# A helical minibinder for a Paenibacillus JAB1/MPN/MOV34 protein

A tryptophan marks this binding site, sitting in a helix among proline, threonine, valine and leucine side chains. The target is a JAB1/MPN/MOV34 metalloenzyme domain-containing protein from Paenibacillus, and the binder is a 69-residue minibinder. All structures and binding effects here are computed, with nothing measured in the lab.

Target sequence: MEETMSNPSGSIHRIEFPCSVLKRIEDHVRTCYPEEACGVLLGYDANGGLITVTEFLPIKNTADQPLHAFTLHPAEWTSVVLTRPDLVGLFHSHPHTPPEPSAKDLAELEAFGSLLRIYAIGTPFRVSDGFRLKLATYEVTMPDHSGSIGHLNDNAGPAAPSPAHCRAQRYHLQPVPYASLK

Starting binder: MKDFEKEFIEEVVKTLEKNPPSERLEERIVQLAKSYIYENDLSEDEQREFIRAVRKAVEKEAKKAEKKN

Co-folded model of the target and the binder:
Amino acid sequence: MEETMSNPSGSIHRIEFPCSVLKRIEDHVRTCYPEEACGVLLGYDANGGLITVTEFLPIKNTADQPLHAFTLHPAEWTSVVLTRPDLVGLFHSHPHTPPEPSAKDLAELEAFGSLLRIYAIGTPFRVSDGFRLKLATYEVTMPDHSGSIGHLNDNAGPAAPSPAHCRAQRYHLQPVPYASLK
Amino acid sequence: MKDFEKEFIEEVVKTLEKNPPSERLEERIVQLAKSYIYENDLSEDEQREFIRAVRKAVEKEAKKAEKKN
Repeated sequence: MEETMSNPSGSIHRIEFPCSVLKRIEDHVRTCYPEEACGVLLGYDANGGLITVTEFLPIKNTADQPLHAFTLHPAEWTSVVLTRPDLVGLFHSHPHTPPEPSAKDLAELEAFGSLLRIYAIGTPFRVSDGFRLKLATYEVTMPDHSGSIGHLNDNAGPAAPSPAHCRAQRYHLQPVPYASLK
Repeated sequence: MKDFEKEFIEEVVKTLEKNPPSERLEERIVQLAKSYIYENDLSEDEQREFIRAVRKAVEKEAKKAEKKN
């Protein structure tokens, strides 16, 4: 597959958030706390490697254990994927842990990483007069899809994929700086 | 059929009622269906039933679009 669409330069070097978008994310995390908050990031690639986020859409978390996991509400997530060509990323919160991807986060990224350019994780913390969000931002990368063990074995014909099987992790989250725009 | 499957299929139908079927839209539907199969560890039988239901819904909407041509 010679798809060169989403990342012609091969890397994202900066993500920009309007302050209003950051406030929307912060408000959603506050509203959901202590449950994991989640939603989508909409935006565009402004100039090869600079992603400008223009909108945050909160999505209901329908996980069975929302204090420790998130599941995007299926109808809301499906609607975004099918109708919003400006979808660029996902956001979710870690109510009690640093904003670094967990093993579970990385495993779940295998399911939808091809739909995303960026990822953001936020950790709320209390300050003297409020609620703030420590945000970490990442590029969704595919560092070695041609060298994975599964790729070498597929040359003879399609293997029946099993989602329950161990597999080479195709997608990773690479840290990328962000800047707030005011 | 599980709740997420119903919600997914209902949203696919709603989208196809407003947007003519296209190769790009169908590709997105397939990508998302595969992500749900993976995320929920569907058995082979569950996977087959889910894919069949998705395909049936897409074909039904495609027929409606052809009638209106």

The target's W77 belongs to a largely nonpolar stretch running from P74 to L82, which the binder's first two helices cover. Helix 2 also reaches a neighbouring target patch, from A107 to L115, that includes two glutamates. Each trial makes one or two replacements in the baseline, the best binder so far, and is judged against it.

## Along helix 2

Trial 1 combines R28F and I37V, and the model predicts greatly impaired binding. In the baseline, the binder's R28 rests against the target's L115, while its I37 makes no consistent contact. The variant cannot be placed on the target with confidence, so there are no new contacts to read, and either replacement could be responsible.

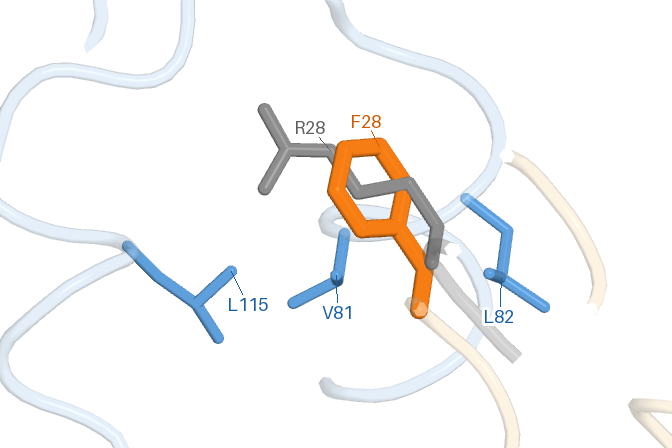
R28F near the target's V81, L82 and L115, with the old side chain in gray, the new one in orange and target residues in blue. Only one of the repeated predictions is pictured each time, with dashes for its possible hydrogen bonds; the text follows the consensus of the predictions, so the two can differ.

Trial 2 makes I37L alone, and its predicted affinity trails the baseline's by a wide margin. Neither side chain reliably touches the target, yet the binder settles differently. Its F4 and Y36 leave the target's P74, and its E11 leaves S79. Its R28 gains hydrogen bonds to the target backbone at R84 and P85, and its L32 reaches L82, but these do not compensate. Position 37 may matter indirectly, through how the binder's helices fit together.

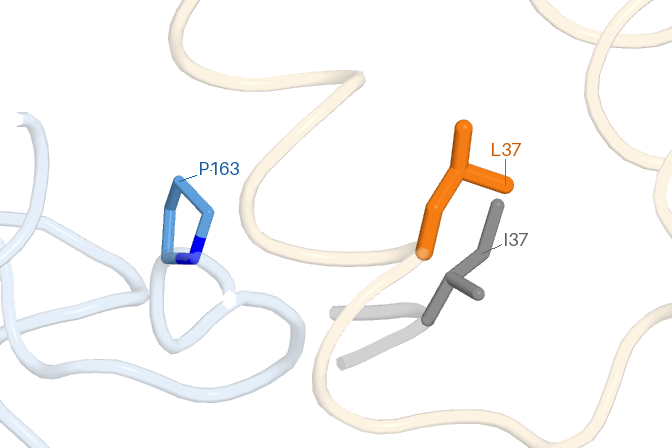
I37L, shown with the target's P163.

Trial 3 pairs L25V with L32R, and the computed effect on binding is strongly negative. The binder's L25 normally meets the target's L82, and its L32 lies across W77, T78 and V81. No reliable arrangement emerges for the variant. Pushing a charge into that mostly nonpolar patch is a plausible cause, though shortening L25 may also contribute.

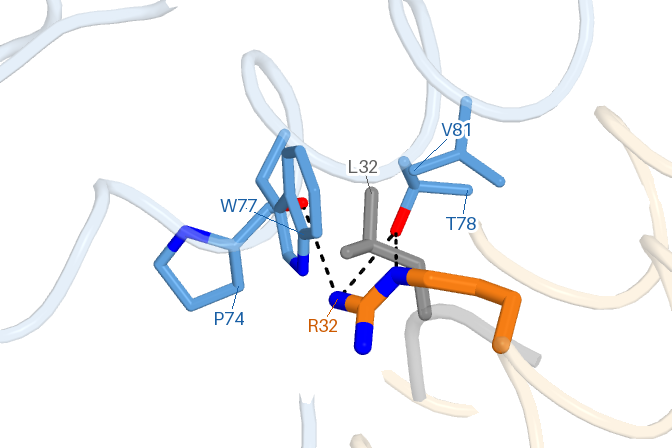
L32R beside the target's P74, W77, T78 and V81.

## Around the target's L82 and L115

For trial 4, T15S with Q31I, the model predicts improved binding. Serine keeps the contact that the binder's T15 makes with the target's L82. On helix 2, Q31 only grazes the target's S114 and L115, whereas isoleucine sits against L115. The binder's L32 also picks up L82. Matching a nonpolar side chain to a leucine is an appealing explanation, but the two replacements are not separated. Both enter the baseline.

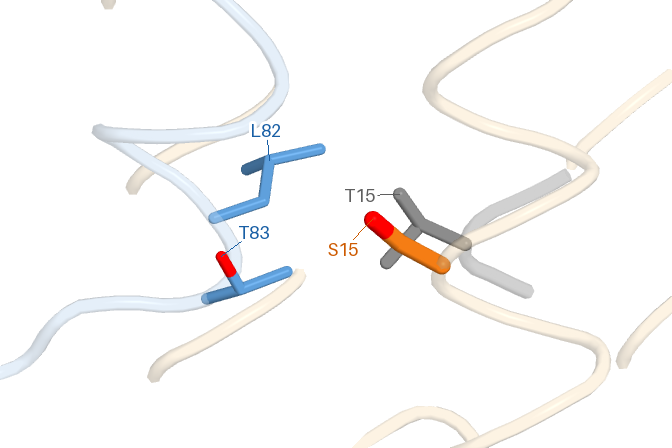
T15S next to the target's L82 and T83.

Trial 5 makes L32F, with a predicted affinity far below the baseline's. The binder's L32 now spans the target's W77, T78, V81 and L82, and with phenylalanine there the model finds no convincing complex. Since arginine also fares badly in trial 3, this spot seems to need leucine's size and shape as well as its nonpolar character.

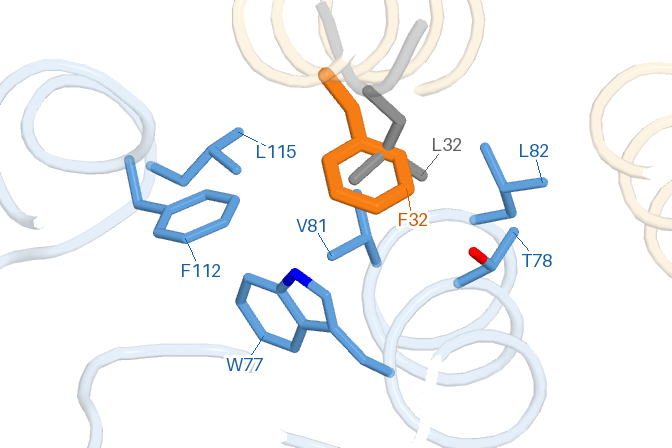
L32F among the target's W77, T78, V81, L82, F112 and L115.

In trial 6, E23K and I29V together have a negative effect on modelled binding. Binder position 23 has no regular contact either way, and valine still reaches the target's L82 as I29 does. The binder moves, however, taking its Y38 off the target's E110 and A111 and its E39 off A111. The local contacts do not reveal which replacement causes this.

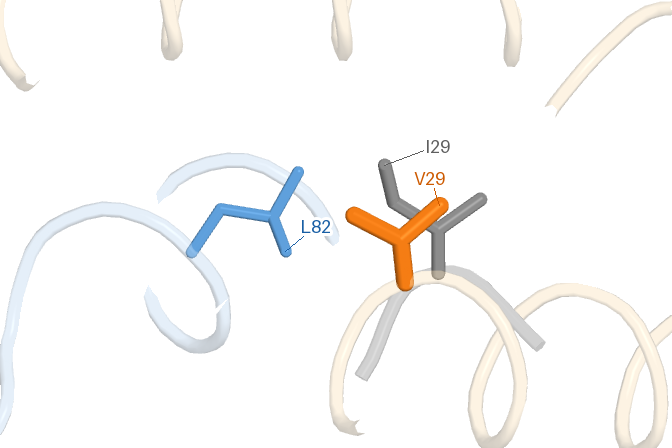
I29V facing the target's L82.

## The target helix from P74 to L82

Trial 7 joins F4N to L32F, and the prediction is severely impaired binding. Asparagine replaces the binder ring that lies against the target's P74, while phenylalanine again takes the place facing W77. The binder's position becomes uncertain. Because L32F does that by itself, this trial says little about F4N.

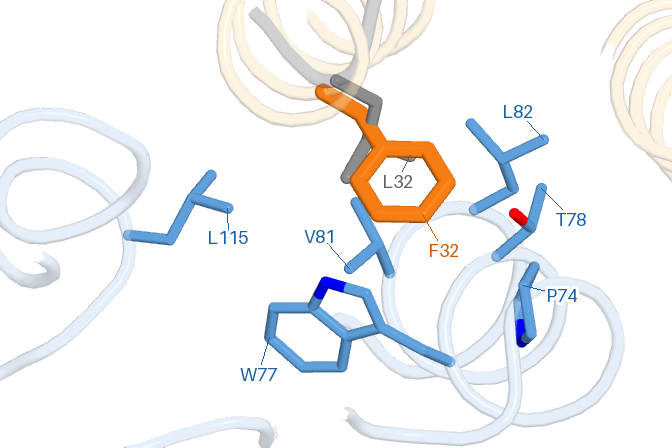
L32F with the target's P74, W77, T78, V81, L82 and L115.

Trial 8 brings L25F and R28S, whose expected affinity falls far short of the baseline's. In the current baseline, the binder's R28 lies along the target's V81 and hydrogen-bonds to its backbone. The much shorter serine loses that bond and only brushes V81 and L82. The binder's F25 keeps leucine's contact with L82, but its I29 loses touch with that residue. Both the missing arginine and crowding by the new ring could matter.

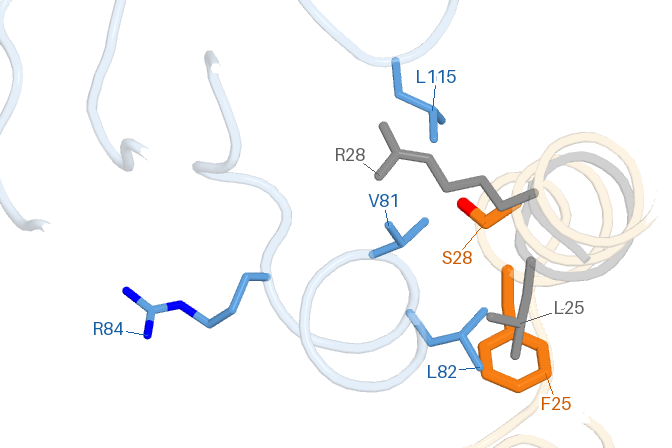
R28S and L25F near the target's V81, L82, R84 and L115.

The predicted effect of trial 9, E11Q with R28K, is negative. Glutamine meets the target's A75 and T78, just as the binder's E11 now does. Lysine retains the contact with the target's V81 but drops the backbone hydrogen bond, and the binder's Y38 and E39 lose their hold around the target's A111. Positive charge alone may not replace arginine's broad hydrogen-bonding tip, although E11Q could share the cost.

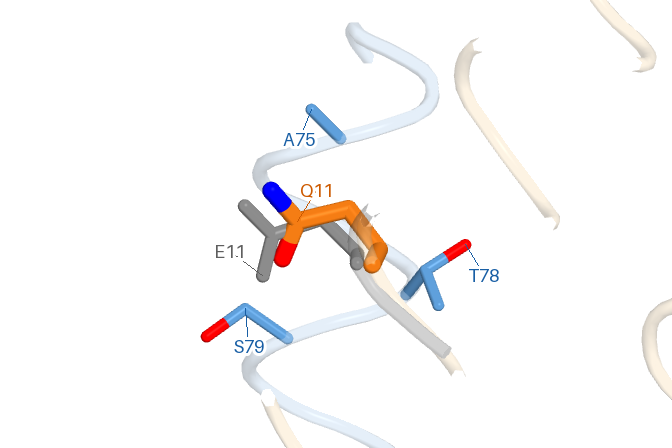
E11Q beside the target's A75, T78 and S79.

## The patch around the target's A111

Trial 10 combines S15L and Y38L, and the model reports much poorer binding. At binder position 15, leucine adds the target's T78 and S79 to the existing L82 contact. At position 38, leucine keeps the target's A111 but gives up tyrosine's contact with E110, and the binder's E39 slips off A111. Extra contacts need not help: the larger residue at 15 may crowd the interface, or losing tyrosine may outweigh any gain.

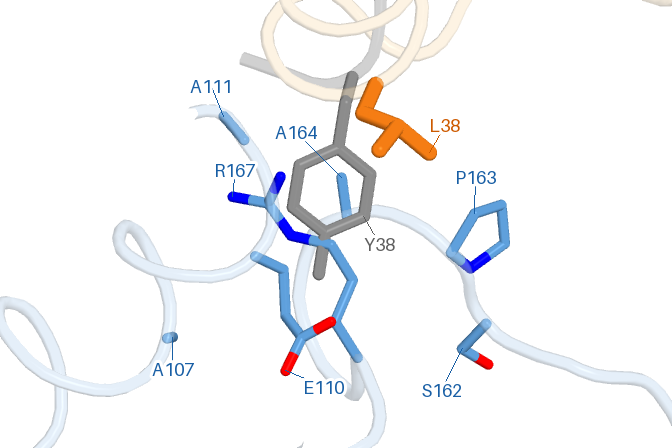
Y38L with the target's A107, E110 and A111 and the more distant sequence segment containing S162, P163, A164 and R167.

Trial 11 makes E39M alone, and its predicted affinity exceeds the baseline's. The binder's E39 touches the target's A111 but holds a negative charge close to the target's E108. Neutral, flexible methionine lies against both. The binder's Y38 also gains a hydrogen bond to the target backbone at A107, and its R28 contacts L115. Trading repulsion for close packing probably explains the benefit, and M39 joins the baseline.

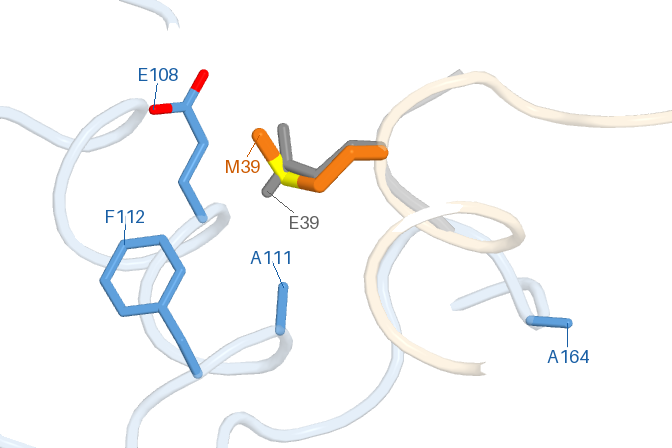
E39M near the target's E108, A111, F112 and A164.

## The rim at the target's V81

Trial 12 pairs R24W with R28V, for a strongly negative effect on computed binding. The binder's R24 skims the target's V81, L82, R84 and P85, and tryptophan merely skims V81. Valine at 28 forfeits arginine's backbone hydrogen bond and its firm contacts with the target's V81 and L115. The binder's Y38 also loses its bond to the target's A107. Every R28 replacement so far accompanies a loss, which points to a role for the arginine, though none is tested alone.

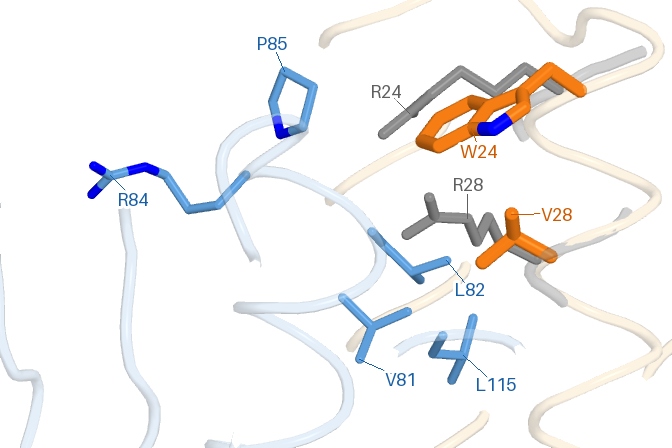
R28V and R24W beside the target's V81, L82, R84, P85 and L115.

## Around the target's P74 and A75

For trial 13, F4L, the model predicts sharply impaired binding. Leucine still touches the target's P74, but the binder repositions and its Y38 loses the target's E110. Aromatic rings stack well against proline, so the flat face of phenylalanine may steady this end of the binder in a way leucine cannot.

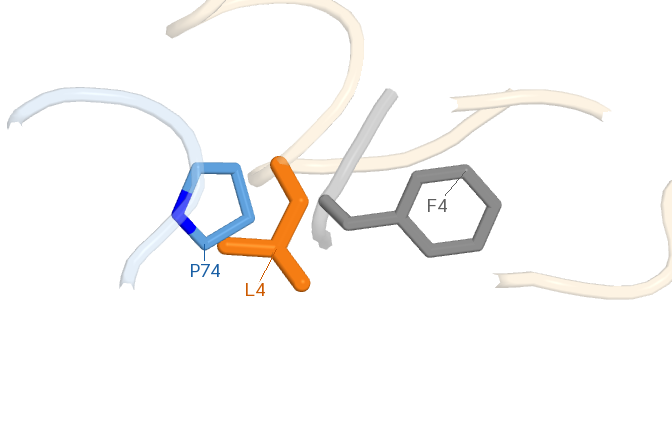
F4L against the target's P74.

Trial 14 combines E7L and Y36F, giving a predicted affinity above the baseline's. The binder's E7 touches the target's A75, while leucine covers both A75 and P74. Phenylalanine at 36 keeps the ring contact with P74 but surrenders tyrosine's hydrogen bonds to the target's T78 and the P74 backbone. A more nonpolar surround for the proline may be worth more than those bonds, though neither replacement can take sole credit. Both are carried forward.

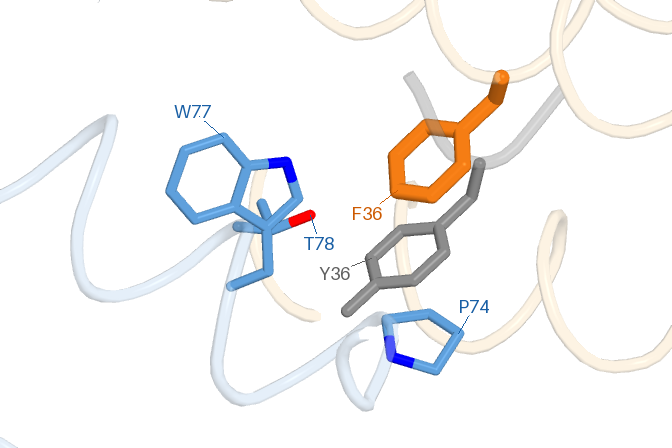
Y36F near the target's P74, W77 and T78.

In trial 15, E11F with K34L, the effect on predicted binding is large and negative. The binder's E11 lies against the target's A75 and T78, whereas its K34 has no settled contact. The model cannot locate the variant reliably on the target. A bulky ring may not fit at 11, but there are no new contacts to confirm this or to clear K34L.

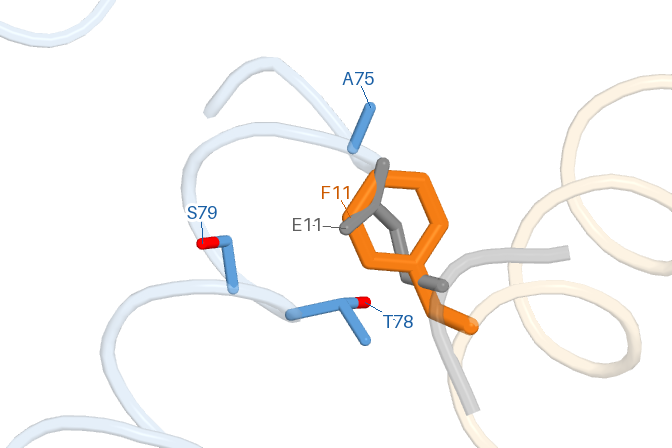
E11F alongside the target's A75, T78 and S79.

Trial 16 makes F4E and F36H, and modelled binding is greatly impaired. Both binder phenylalanines contact the target's P74, and neither of the more polar substitutes keeps a stable contact. The binder slides, its L7 leaving P74 and A75 and its F8 leaving T78, despite a new hydrogen bond from its R28 to the target's R84 backbone. This fits the idea that the proline needs nonpolar cover.

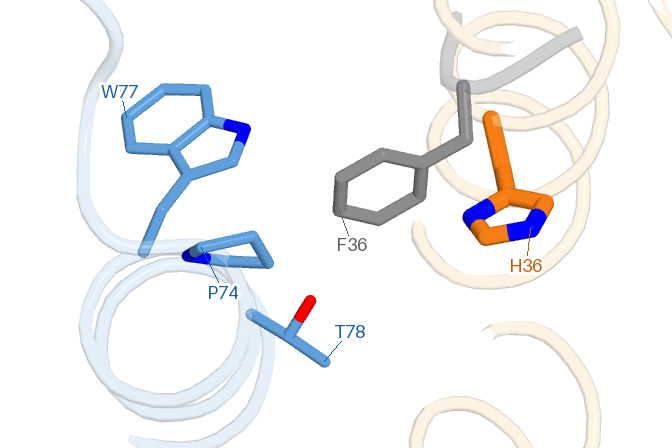
F36H with the target's P74, W77 and T78.

## What this target wants from a binder

The best design overall comes from trial 14 and carries E7L, T15S, Q31I, Y36F and E39M. It is predicted to bind far better than the starting binder, with a confidently modelled interface.

Final binder: MKDFEKLFIEEVVKSLEKNPPSERLEERIVILAKSFIYMNDLSEDEQREFIRAVRKAVEKEAKKAEKKN

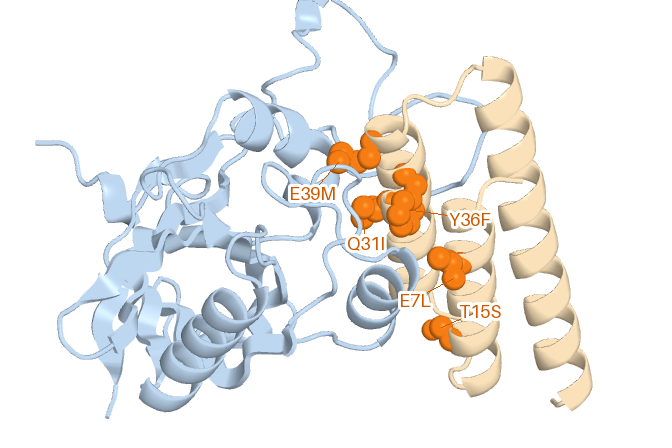
The final complex, with the target in pale blue, the binder in pale orange and the side chains that differ from the start as orange spheres.

The predictions favor nonpolar cover along the target's W77 helix, with shape mattering throughout. The binder's F4, L7 and F36 surround the target's P74, and its F8 and E11 meet T78. Leucine at binder position 32 fits against the target's W77, T78, V81 and L82, while the binder's L25, I29 and small S15 gather around L82.

At the edges, they favor the binder's R28 for its hydrogen bond to the target's V81 backbone, I31 against the target's L115, Y38 across A107, E110 and A111, and a neutral methionine at binder position 39 beside E108. The clearest evidence concerns F4, L32, I37 and M39, where single replacements isolate the effect; the other preferences rest on paired replacements or contacts alone.

The predictions argue against a negative charge beside the target's E108, polar side chains at binder positions 4 and 36, and a ring or charge at 32. They also discourage assuming that a conservative replacement is safe: leucine is computed to be very costly in place of F4, and even in place of I37, which makes no consistent contact with the target.